The starting design was a helical minibinder of 68 residues that had no well-defined position on its target, a cyclophilin-like domain-containing protein from Eubacteriales. All structures and binding outcomes here were computed, not measured.

Target sequence: MTAKDNTAEDNAAEDDTVEEENMDGKMIVEVGGSRFTATLESNGAVDALVEMMEENPVTIQMSDYSGFEKVGSLGTNLPTSNRQTTTQAGDIVLYQGNQIVMFYGSNSWSYTRLGRIDDLTGWETALGDGDVTVTFSVDE

Starting binder: QEEEEEEQLEEMFEQVAGNPKKGREFKYLMYIRYELMKLDKKVTSKKAKENIQMLIYYVDRRMNKLVQ

The two are predicted to dock like this:
């Protein structure tokens, strides 16, 4: 039996390099021309925020007062589940039910967690100095 | 909501209440904060509301320093 049938060479074209993006429980954060994914928390604030994003992407003008975070008004009030929290770079939280805060440094305060950036590569650079426009969306 | 924020601030005050200087400073900052919240309710301009909310955030940042 000659096992030199070359029909076994079809594996190279079947290499599954197809990108798989599992966006369940994820939020897209676009800033500074870059796209990031964040893993969302499970709470009422996130449920309400997801409902907003399902209708339309949410765009927020964010400011930097302290050099370790960006803060901006959501334009509405969401339910809160405030807890004493020490944040880290990549954390995204709700403050006073009406402001979103994104961290590239750390702070300790009572916040409602919304999510966390999955991959911090380029995060602080994308946020840059000063004010930024940030777009939040789901499933797109 | 206002009640949840009051609970947070009370918990933080308890952390500094044993230090008379920090306790007094914290209460003064709470007074400033509540006056800003009253102004937020009175103003109708969305820009003014957003600015006041940002000032409240800065006041809270300063209170946070006292408990560290």
């Amino acid at each position: 039996m000659t096992a030199k049938d070359n029909t076994a060479e079809d594996n190279a074209a079947e290499d599954d390099t197809v990108e798989e993006e599992n966006m369940d429980g994820k939020m897209i954060v676009e800033v500074g021309g870059s796209r990031f994914t964040a893993t969302l928390e499970s709470n009422g604030a996130v449920d309400a925020l997801v409902e907003m994003m399902e209708e339309n992407p949410v765009t927020i003008q964010m400011s930097d007062y302290s050099g370790f975070e960006k803060v901006g008004s959501l334009g509405t009030n969401l339910p809160t589940s405030n807890r004493q929290t020490t944040t880290q770079a990549g954390d995204i939280v709700l403050y006073q039910g009406n402001q979103i805060v994104m961290f590239y440094g750390s702070n300790s305060w009572s916040y409602t967690r919304l999510g966390r950036i999955d991959d911090l590569t380029g995060w602080e650079t994308a946020l840059g100095d000063g004010d930024v426009t940030v777009t939040f969306s789901v499933d797109e | 909501q206002e009640e949840e924020e009051e609970e947070q601030l009370e918990e933080m005050f308890e952390q500094v209440a044993g230090n008379p200087k920090k306790g007094r400073e914290f209460k003064y900052l709470m007074y400033i904060r509540y006056e800003l919240m009253k102004l937020d309710k009175k103003v109708t301009s969305k820009k003014a509301k957003e600015n006041i909310q940002m000032l409240i955030y800065y006041v809270d940042r300063r209170m946070n320093k006292l408990v560290q």

Each trial made replacements in the parent, meaning the best binder so far.

## Trial 1: M54K and Y58T

Both replacements lay in helix 3, and with the parent's placement uncertain, neither M54 nor Y58 had identifiable partners. Looking at the pair, the predicted binding verdict was unfavorable. Exchanging hydrophobic bulk for a charge and a small polar side chain left the binder unplaced.

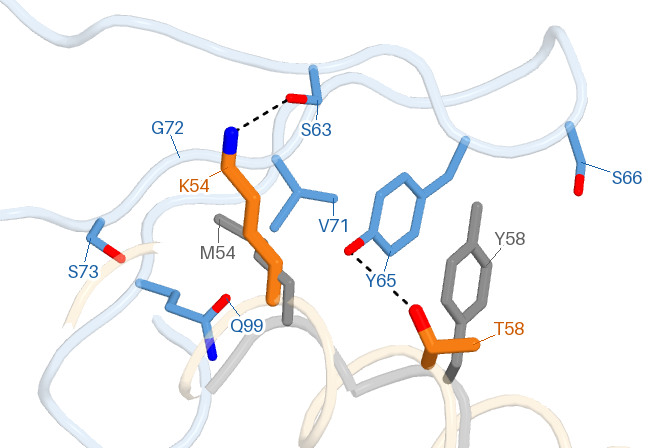
M54K and Y58T, with old side chains gray, new ones orange, and target residues including Y65, V71 and Q99 blue. Only one of the repeated predictions is pictured each time, with dashes for its possible hydrogen bonds; a bond that most other predictions lack is treated as absent in the text.

## Trial 2: N19D and R62L

The binder's loop residue N19 became acidic and R62 in helix 3 became hydrophobic; neither had reliable contacts. The bottom line was poorer predicted binding. Both replacements made the binder more negative, but no interface emerged to show whether that mattered.

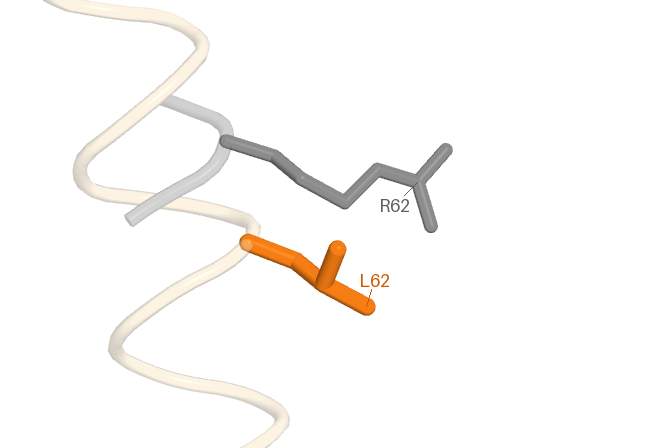
R62L, with no target residue near enough to draw.

## Trial 3: M63L and K65A

Late in helix 3, M63 and K65, neither with a defined partner, became a branched leucine and a small alanine. Introducing them was predicted to lower binding. Both new residues generally suit helices, but the binder still found no clear site.

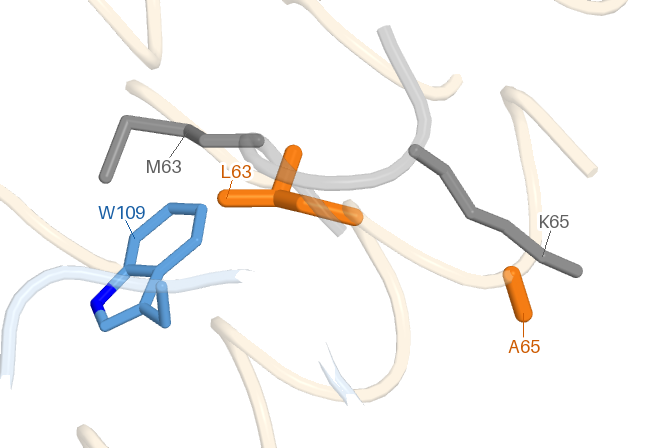
M63L and K65A with target W109.

## Trial 4: E5R and M12I

In helix 1, whose contacts were equally uncertain, E5R reversed a charge and M12I stiffened a hydrophobic side chain. With these introduced, what we saw was looser modelled binding. The placement stayed unresolved, and neither replacement could be singled out.

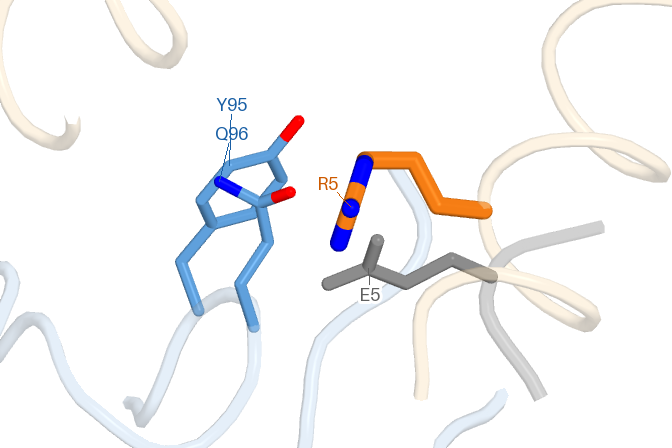
E5R with target Y95 and Q96.

## Trial 5: D60W and R61K

In helix 3, D60 became a large aromatic and R61 kept its charge as lysine; neither original had assignable contacts. When introduced, the pair impaired predicted binding. The extra aromatic surface produced no dependable interface.

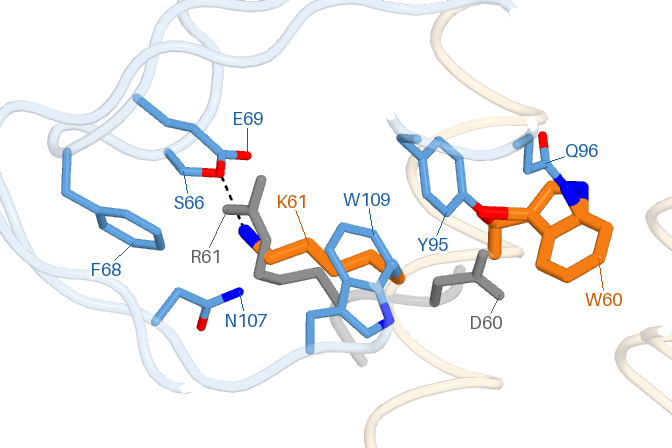
D60W and R61K with target residues including E69, Y95 and W109.

## Trial 6: Y57N and M63V

Y57 and M63, two helix 3 residues without established partners, were both shortened. The computed binding verdict was unfavorable. Asparagine and valine are relatively poor helix formers, which may have contributed, but there were still no trustworthy contacts to inspect.

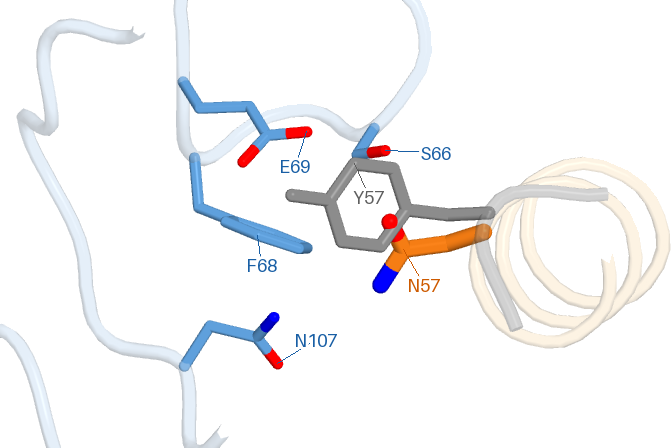
Y57N with target S66, F68, E69 and N107, the old binder superimposed on the new pose.

## Trial 7: Y57Q and R61E

On the same unplaced helix, Y57 exchanged its ring for an amide and R61 reversed its charge. The upshot was poorer expected binding. The variant's position was also uncertain, leaving the cause open.

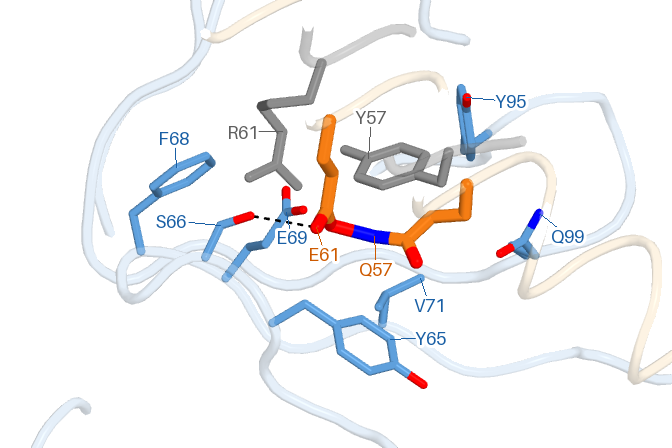
Y57Q and R61E with target residues including Y65, E69 and Y95.

## Trial 8: Q53M and Q68N

Q53 in helix 3 became hydrophobic and the binder's terminal Q68 was shortened; neither had known contacts. Introducing these lowered modelled binding. No settled complex appeared to explain why.

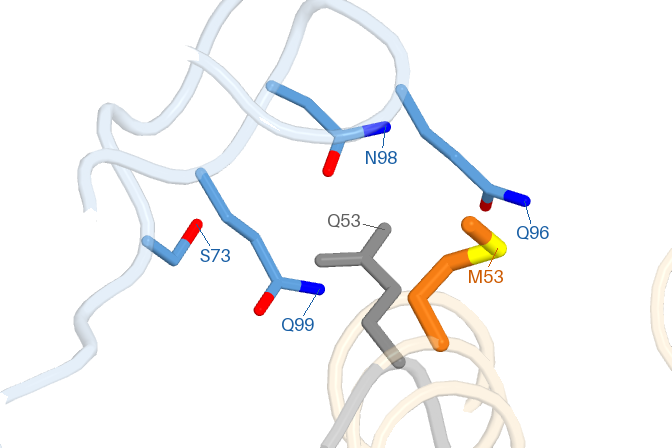
Q53M with target S73, Q96, N98 and Q99.

## Trial 9: Y57N

Y57N now came alone, removing a helix 3 ring whose partners were undefined. What we saw was looser predicted binding, again without a clear placement. This replacement was therefore unfavorable even without M63V, and the starting design remained the parent.

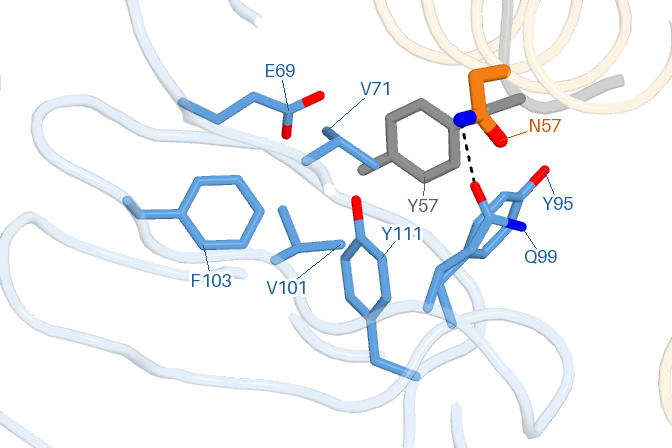
Y57N with target residues including E69, V71 and Y95.

## Trial 10: E2D

At the start of helix 1, E2, with no assignable partner, lost one methylene while keeping its charge. When introduced, E2D improved predicted binding, and the variant became the parent.

The binder now had a defined position, with helix 1 against target W109 and helix 3 by target Y65. Yet D2 itself made no consistent contact, so the contacts did not explain the gain. Aspartate often stabilizes the beginning of a helix, which suggests one possible indirect effect.

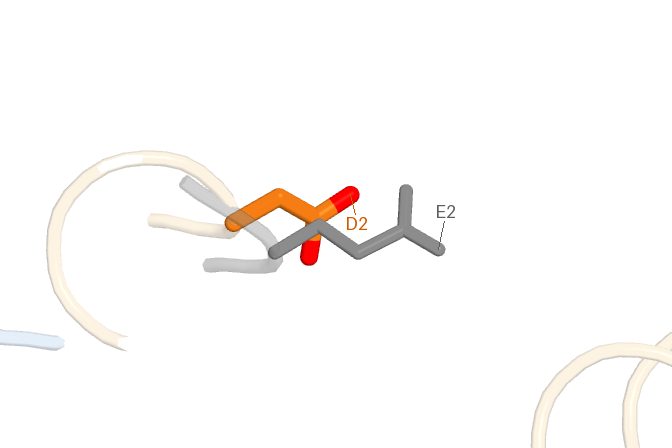
E2D, with the old binder superimposed on the new pose and no target residue close enough to draw.

## Trial 11: R33Y and R61N

Two arginines became neutral residues. R33 in helix 2 had grazed target Q96, and R61 in helix 3 had brushed target Y65, S66 and F68. Looking at this pair, the predicted verdict was strongly unfavorable.

The binder lost its defined position. The charge or reach of either arginine may have mattered more than those light contacts suggested.

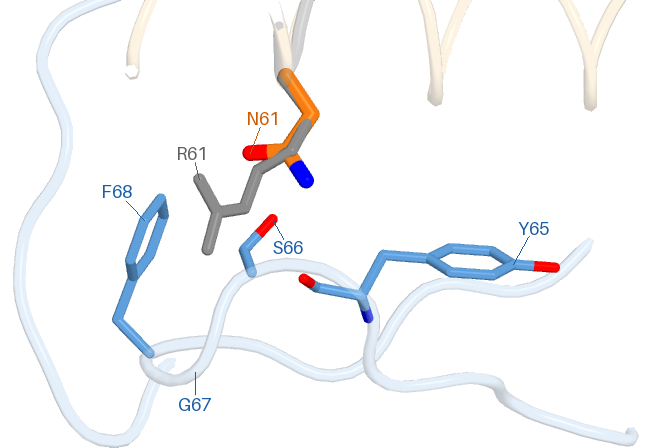
R61N with target Y65, S66, G67 and F68, the variant superimposed on the parent's pose.

## Trial 12: Q8M and Y58T

Q8 in helix 1 became methionine and Y58 in helix 3 became threonine. Q8 had rested against target W109 and hydrogen-bonded to the backbone of target S110, whereas Y58 had no lasting contact. The bottom line was improved predicted binding, and both were carried forward.

M8 gave up the hydrogen bond but nestled against target Q84, W109 and S110. T58 still had no regular partner, while binder M54 gained packing against target Y65. A flexible hydrophobic chain plausibly suited the tryptophan ring, although this trial alone could not divide the credit.

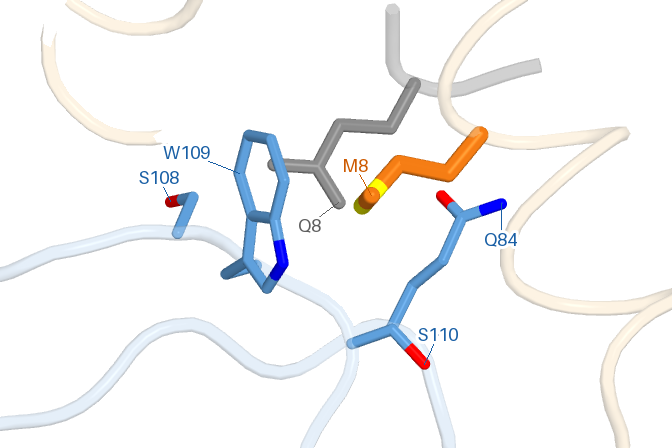
Q8M with target Q84, S108, W109 and S110.

## Trial 13: M54K and Y57L

These replacements altered two engaged residues in helix 3. M54 had lain against target Y65 and V71. Y57 had contacted target Y65, E69, V71 and Y95, with hydrogen bonds to target S66 and E69. Introducing the pair was predicted to raise binding, making this the new parent.

K54 only skimmed target Y65, while L57 kept the packing with target Y65, V71 and Y95 but lost the hydrogen bonds. Those bonds may have done little more than repay the cost of removing water, though the reduced contacts did not explain an improvement. M54K and Y58T, unfavorable together in trial 1, were now both in the parent.

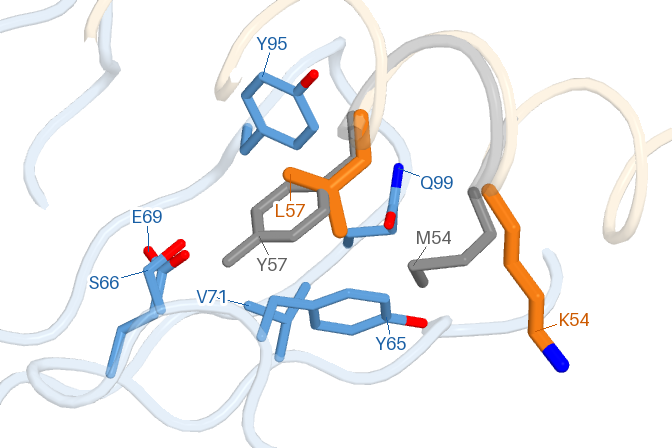
M54K and Y57L with target residues including Y65, E69, V71 and Y95.

## Trial 14: E50M and L57G

In helix 3, methionine replaced E50, which had leaned on target S73, and glycine replaced L57, which had met target Y65, V71 and Y95. With both introduced, what we saw was tighter modelled binding, and both were kept.

M50 made only glancing contact with target S73, as did G57 with target Y95. Binder R61 also lost a salt bridge to target E69, and binder N64 a hydrogen bond to the backbone of target S108. These losses offered no explanation for the gain. Removing bulk or an acidic charge might have eased the fit, but neither replacement was tested alone.

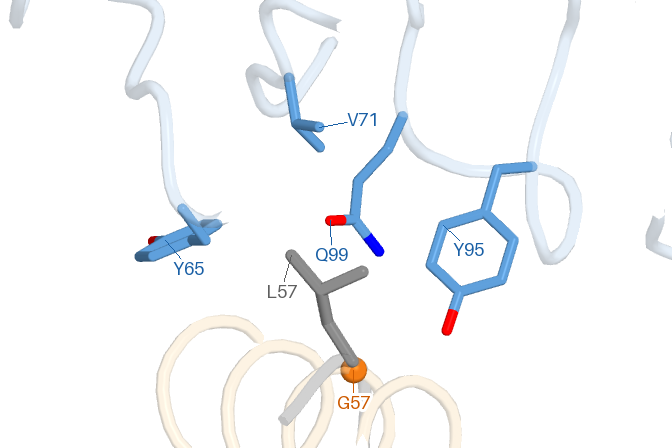
L57G with target Y65, V71, Y95 and Q99.

## Trial 15: M8L

Leucine replaced M8 in helix 1, which sat against target Q84, W109 and S110. When introduced, M8L severely impaired predicted binding.

L8 touched the same residues, and binder M50 even settled more fully against target S73, so the partners alone did not account for the drop. Perhaps branched leucine could not follow this surface as closely as the longer, more flexible methionine.

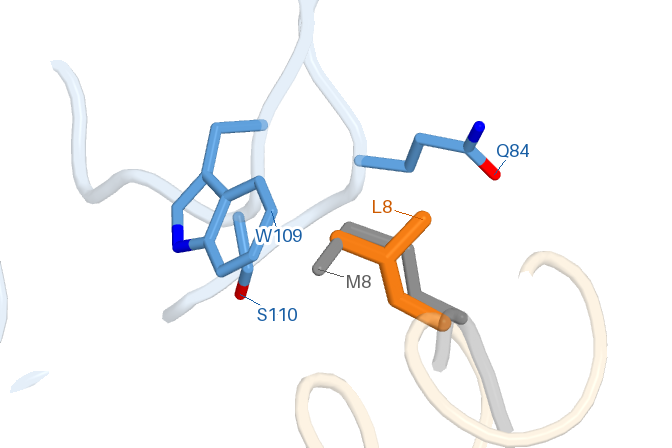
M8L with target Q84, W109 and S110.

## Trial 16: R61H

R61 in helix 3, which lay against target Y65, became histidine. The computed binding verdict was heavily unfavorable.

The binder could no longer be placed reliably. Histidine is shorter and mostly neutral, so it probably could not reproduce the way a long, cationic arginine meets a tyrosine ring. Lysine, glutamate and asparagine here had also fared worse, though always alongside another replacement.

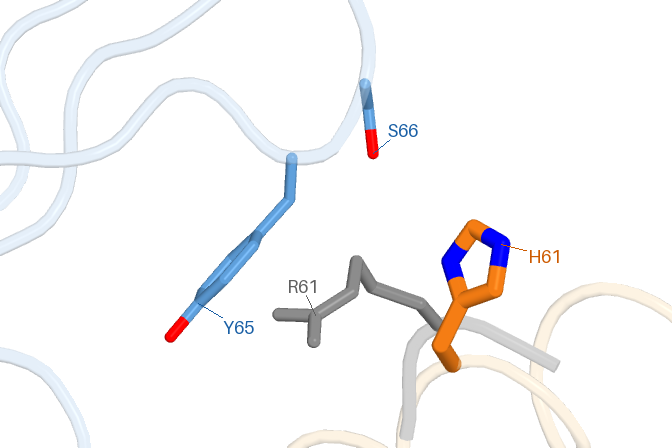
R61H with target Y65 and S66.

## Trial 17: M8Q

M8, still against target Q84, W109 and S110, reverted to its original glutamine. The upshot was much poorer predicted binding.

Q8 contacted target Q84 and W109 and recovered its hydrogen bond to the backbone of target S110, but binder E5 lost its hydrogen bond to target Q96. This reversal isolated the value of methionine. Together with M8L, it suggested that the site rewarded a side chain both nonpolar and unbranched.

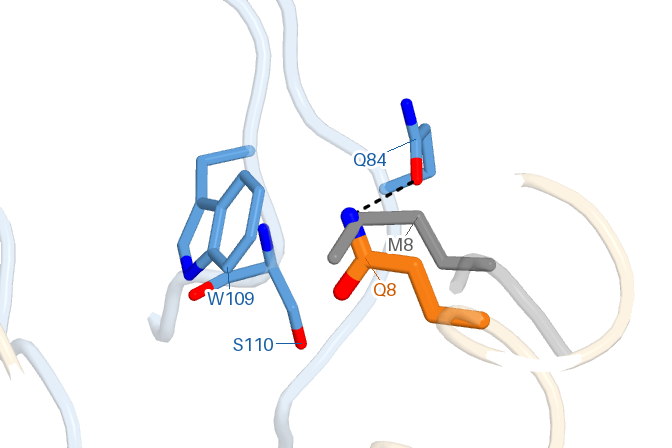
M8Q with target Q84, W109 and S110.

## Trial 18: E5A and G57P

Alanine replaced E5 in helix 1, which hydrogen-bonded to target Q96 and rested on target S110. Proline replaced G57 in helix 3, which just reached target Y95. Introducing both was predicted to lower binding sharply.

No defined complex survived. Alanine could not supply the side-chain hydrogen bond, and proline tends to disrupt a helix, so either could have been responsible.

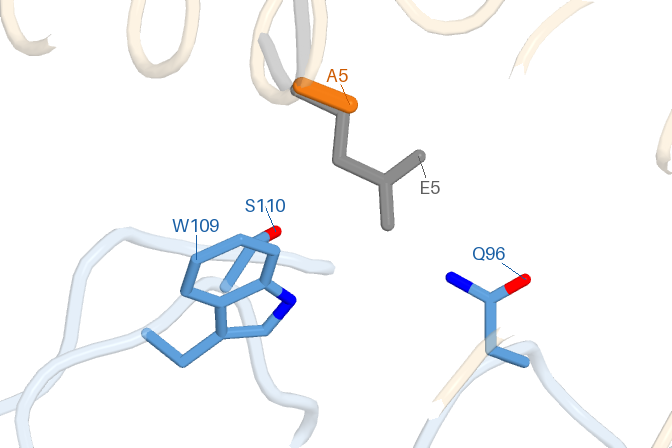
E5A with target Q96, W109 and S110, the variant superimposed on the parent's pose.

## Trial 19: E4W and M8N

In helix 1, tryptophan replaced E4, which lightly touched target N82, R83 and Q84, and asparagine replaced M8 beside target Q84, W109 and S110. What we saw was far looser predicted binding.

The placement again became uncertain. Short, polar asparagine probably suited position 8 poorly, in keeping with the other replacements there, but the bulky tryptophan could also have interfered.

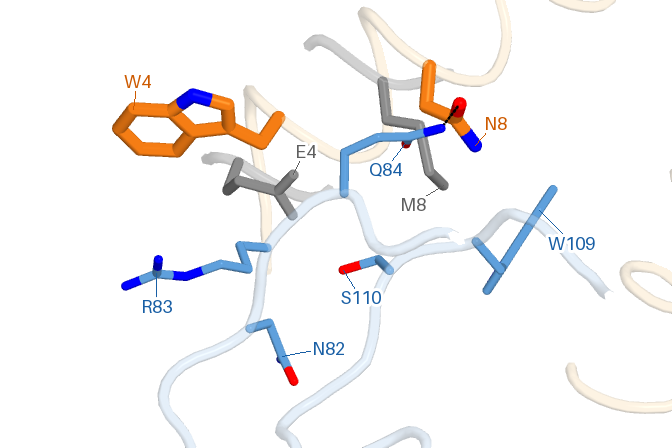
E4W and M8N with target N82, R83, Q84, W109 and S110.

## The best design

The design from trial 14 was the best overall, with far better predicted binding than the start and a confidently modelled interface. It carried E2D, Q8M, E50M, M54K, Y57G and Y58T.

Final binder: QDEEEEEMLEEMFEQVAGNPKKGREFKYLMYIRYELMKLDKKVTSKKAKMNIQKLIGTVDRRMNKLVQ

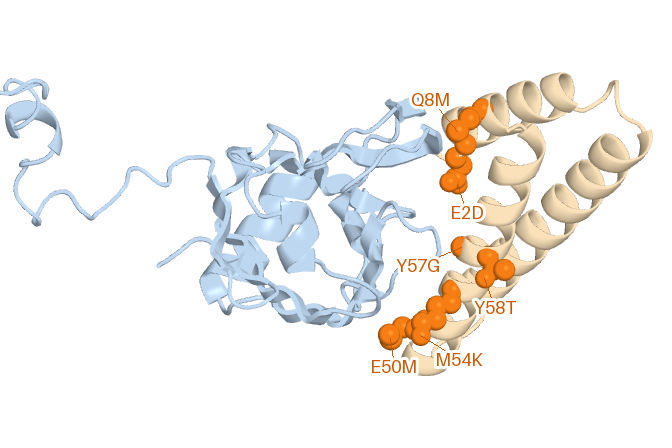
The final complex, with the target pale blue, the binder pale orange and side chains that differ from the start as orange spheres.

## What this target wants

The predictions favored a binder that gathered helices 1 and 3 around target W109. Helix 1 supplied hydrophobic M8, L9 and M12, while helix 3 supplied D60 and N64, which touched that tryptophan and hydrogen-bonded to target Y95 and N107, respectively. Around this core, binder E5 hydrogen-bonded to target Q96, binder Q53 met target N98, and binder R61 lay against target Y65.

The clearest predicted preferences in the binder were flexible, nonpolar methionine at 8, long, cationic arginine at 61 and, outside the interface, aspartate at 2. Keeping hydrophobic residues at 9 and 12 and polar ones at 5, 53, 60 and 64 fitted the modelled contacts, but none was tested alone. Position 57 needed no large side chain in the final setting.

The predictions argued against leucine or glutamine at 8, histidine at 61 and, in the starting design, asparagine at 57. Less directly, they discouraged asparagine at 8, removing the acid at 5 and putting proline within helix 3. They also gave little reason to pursue hydrogen bonds for their own sake, since several favored designs gave some up.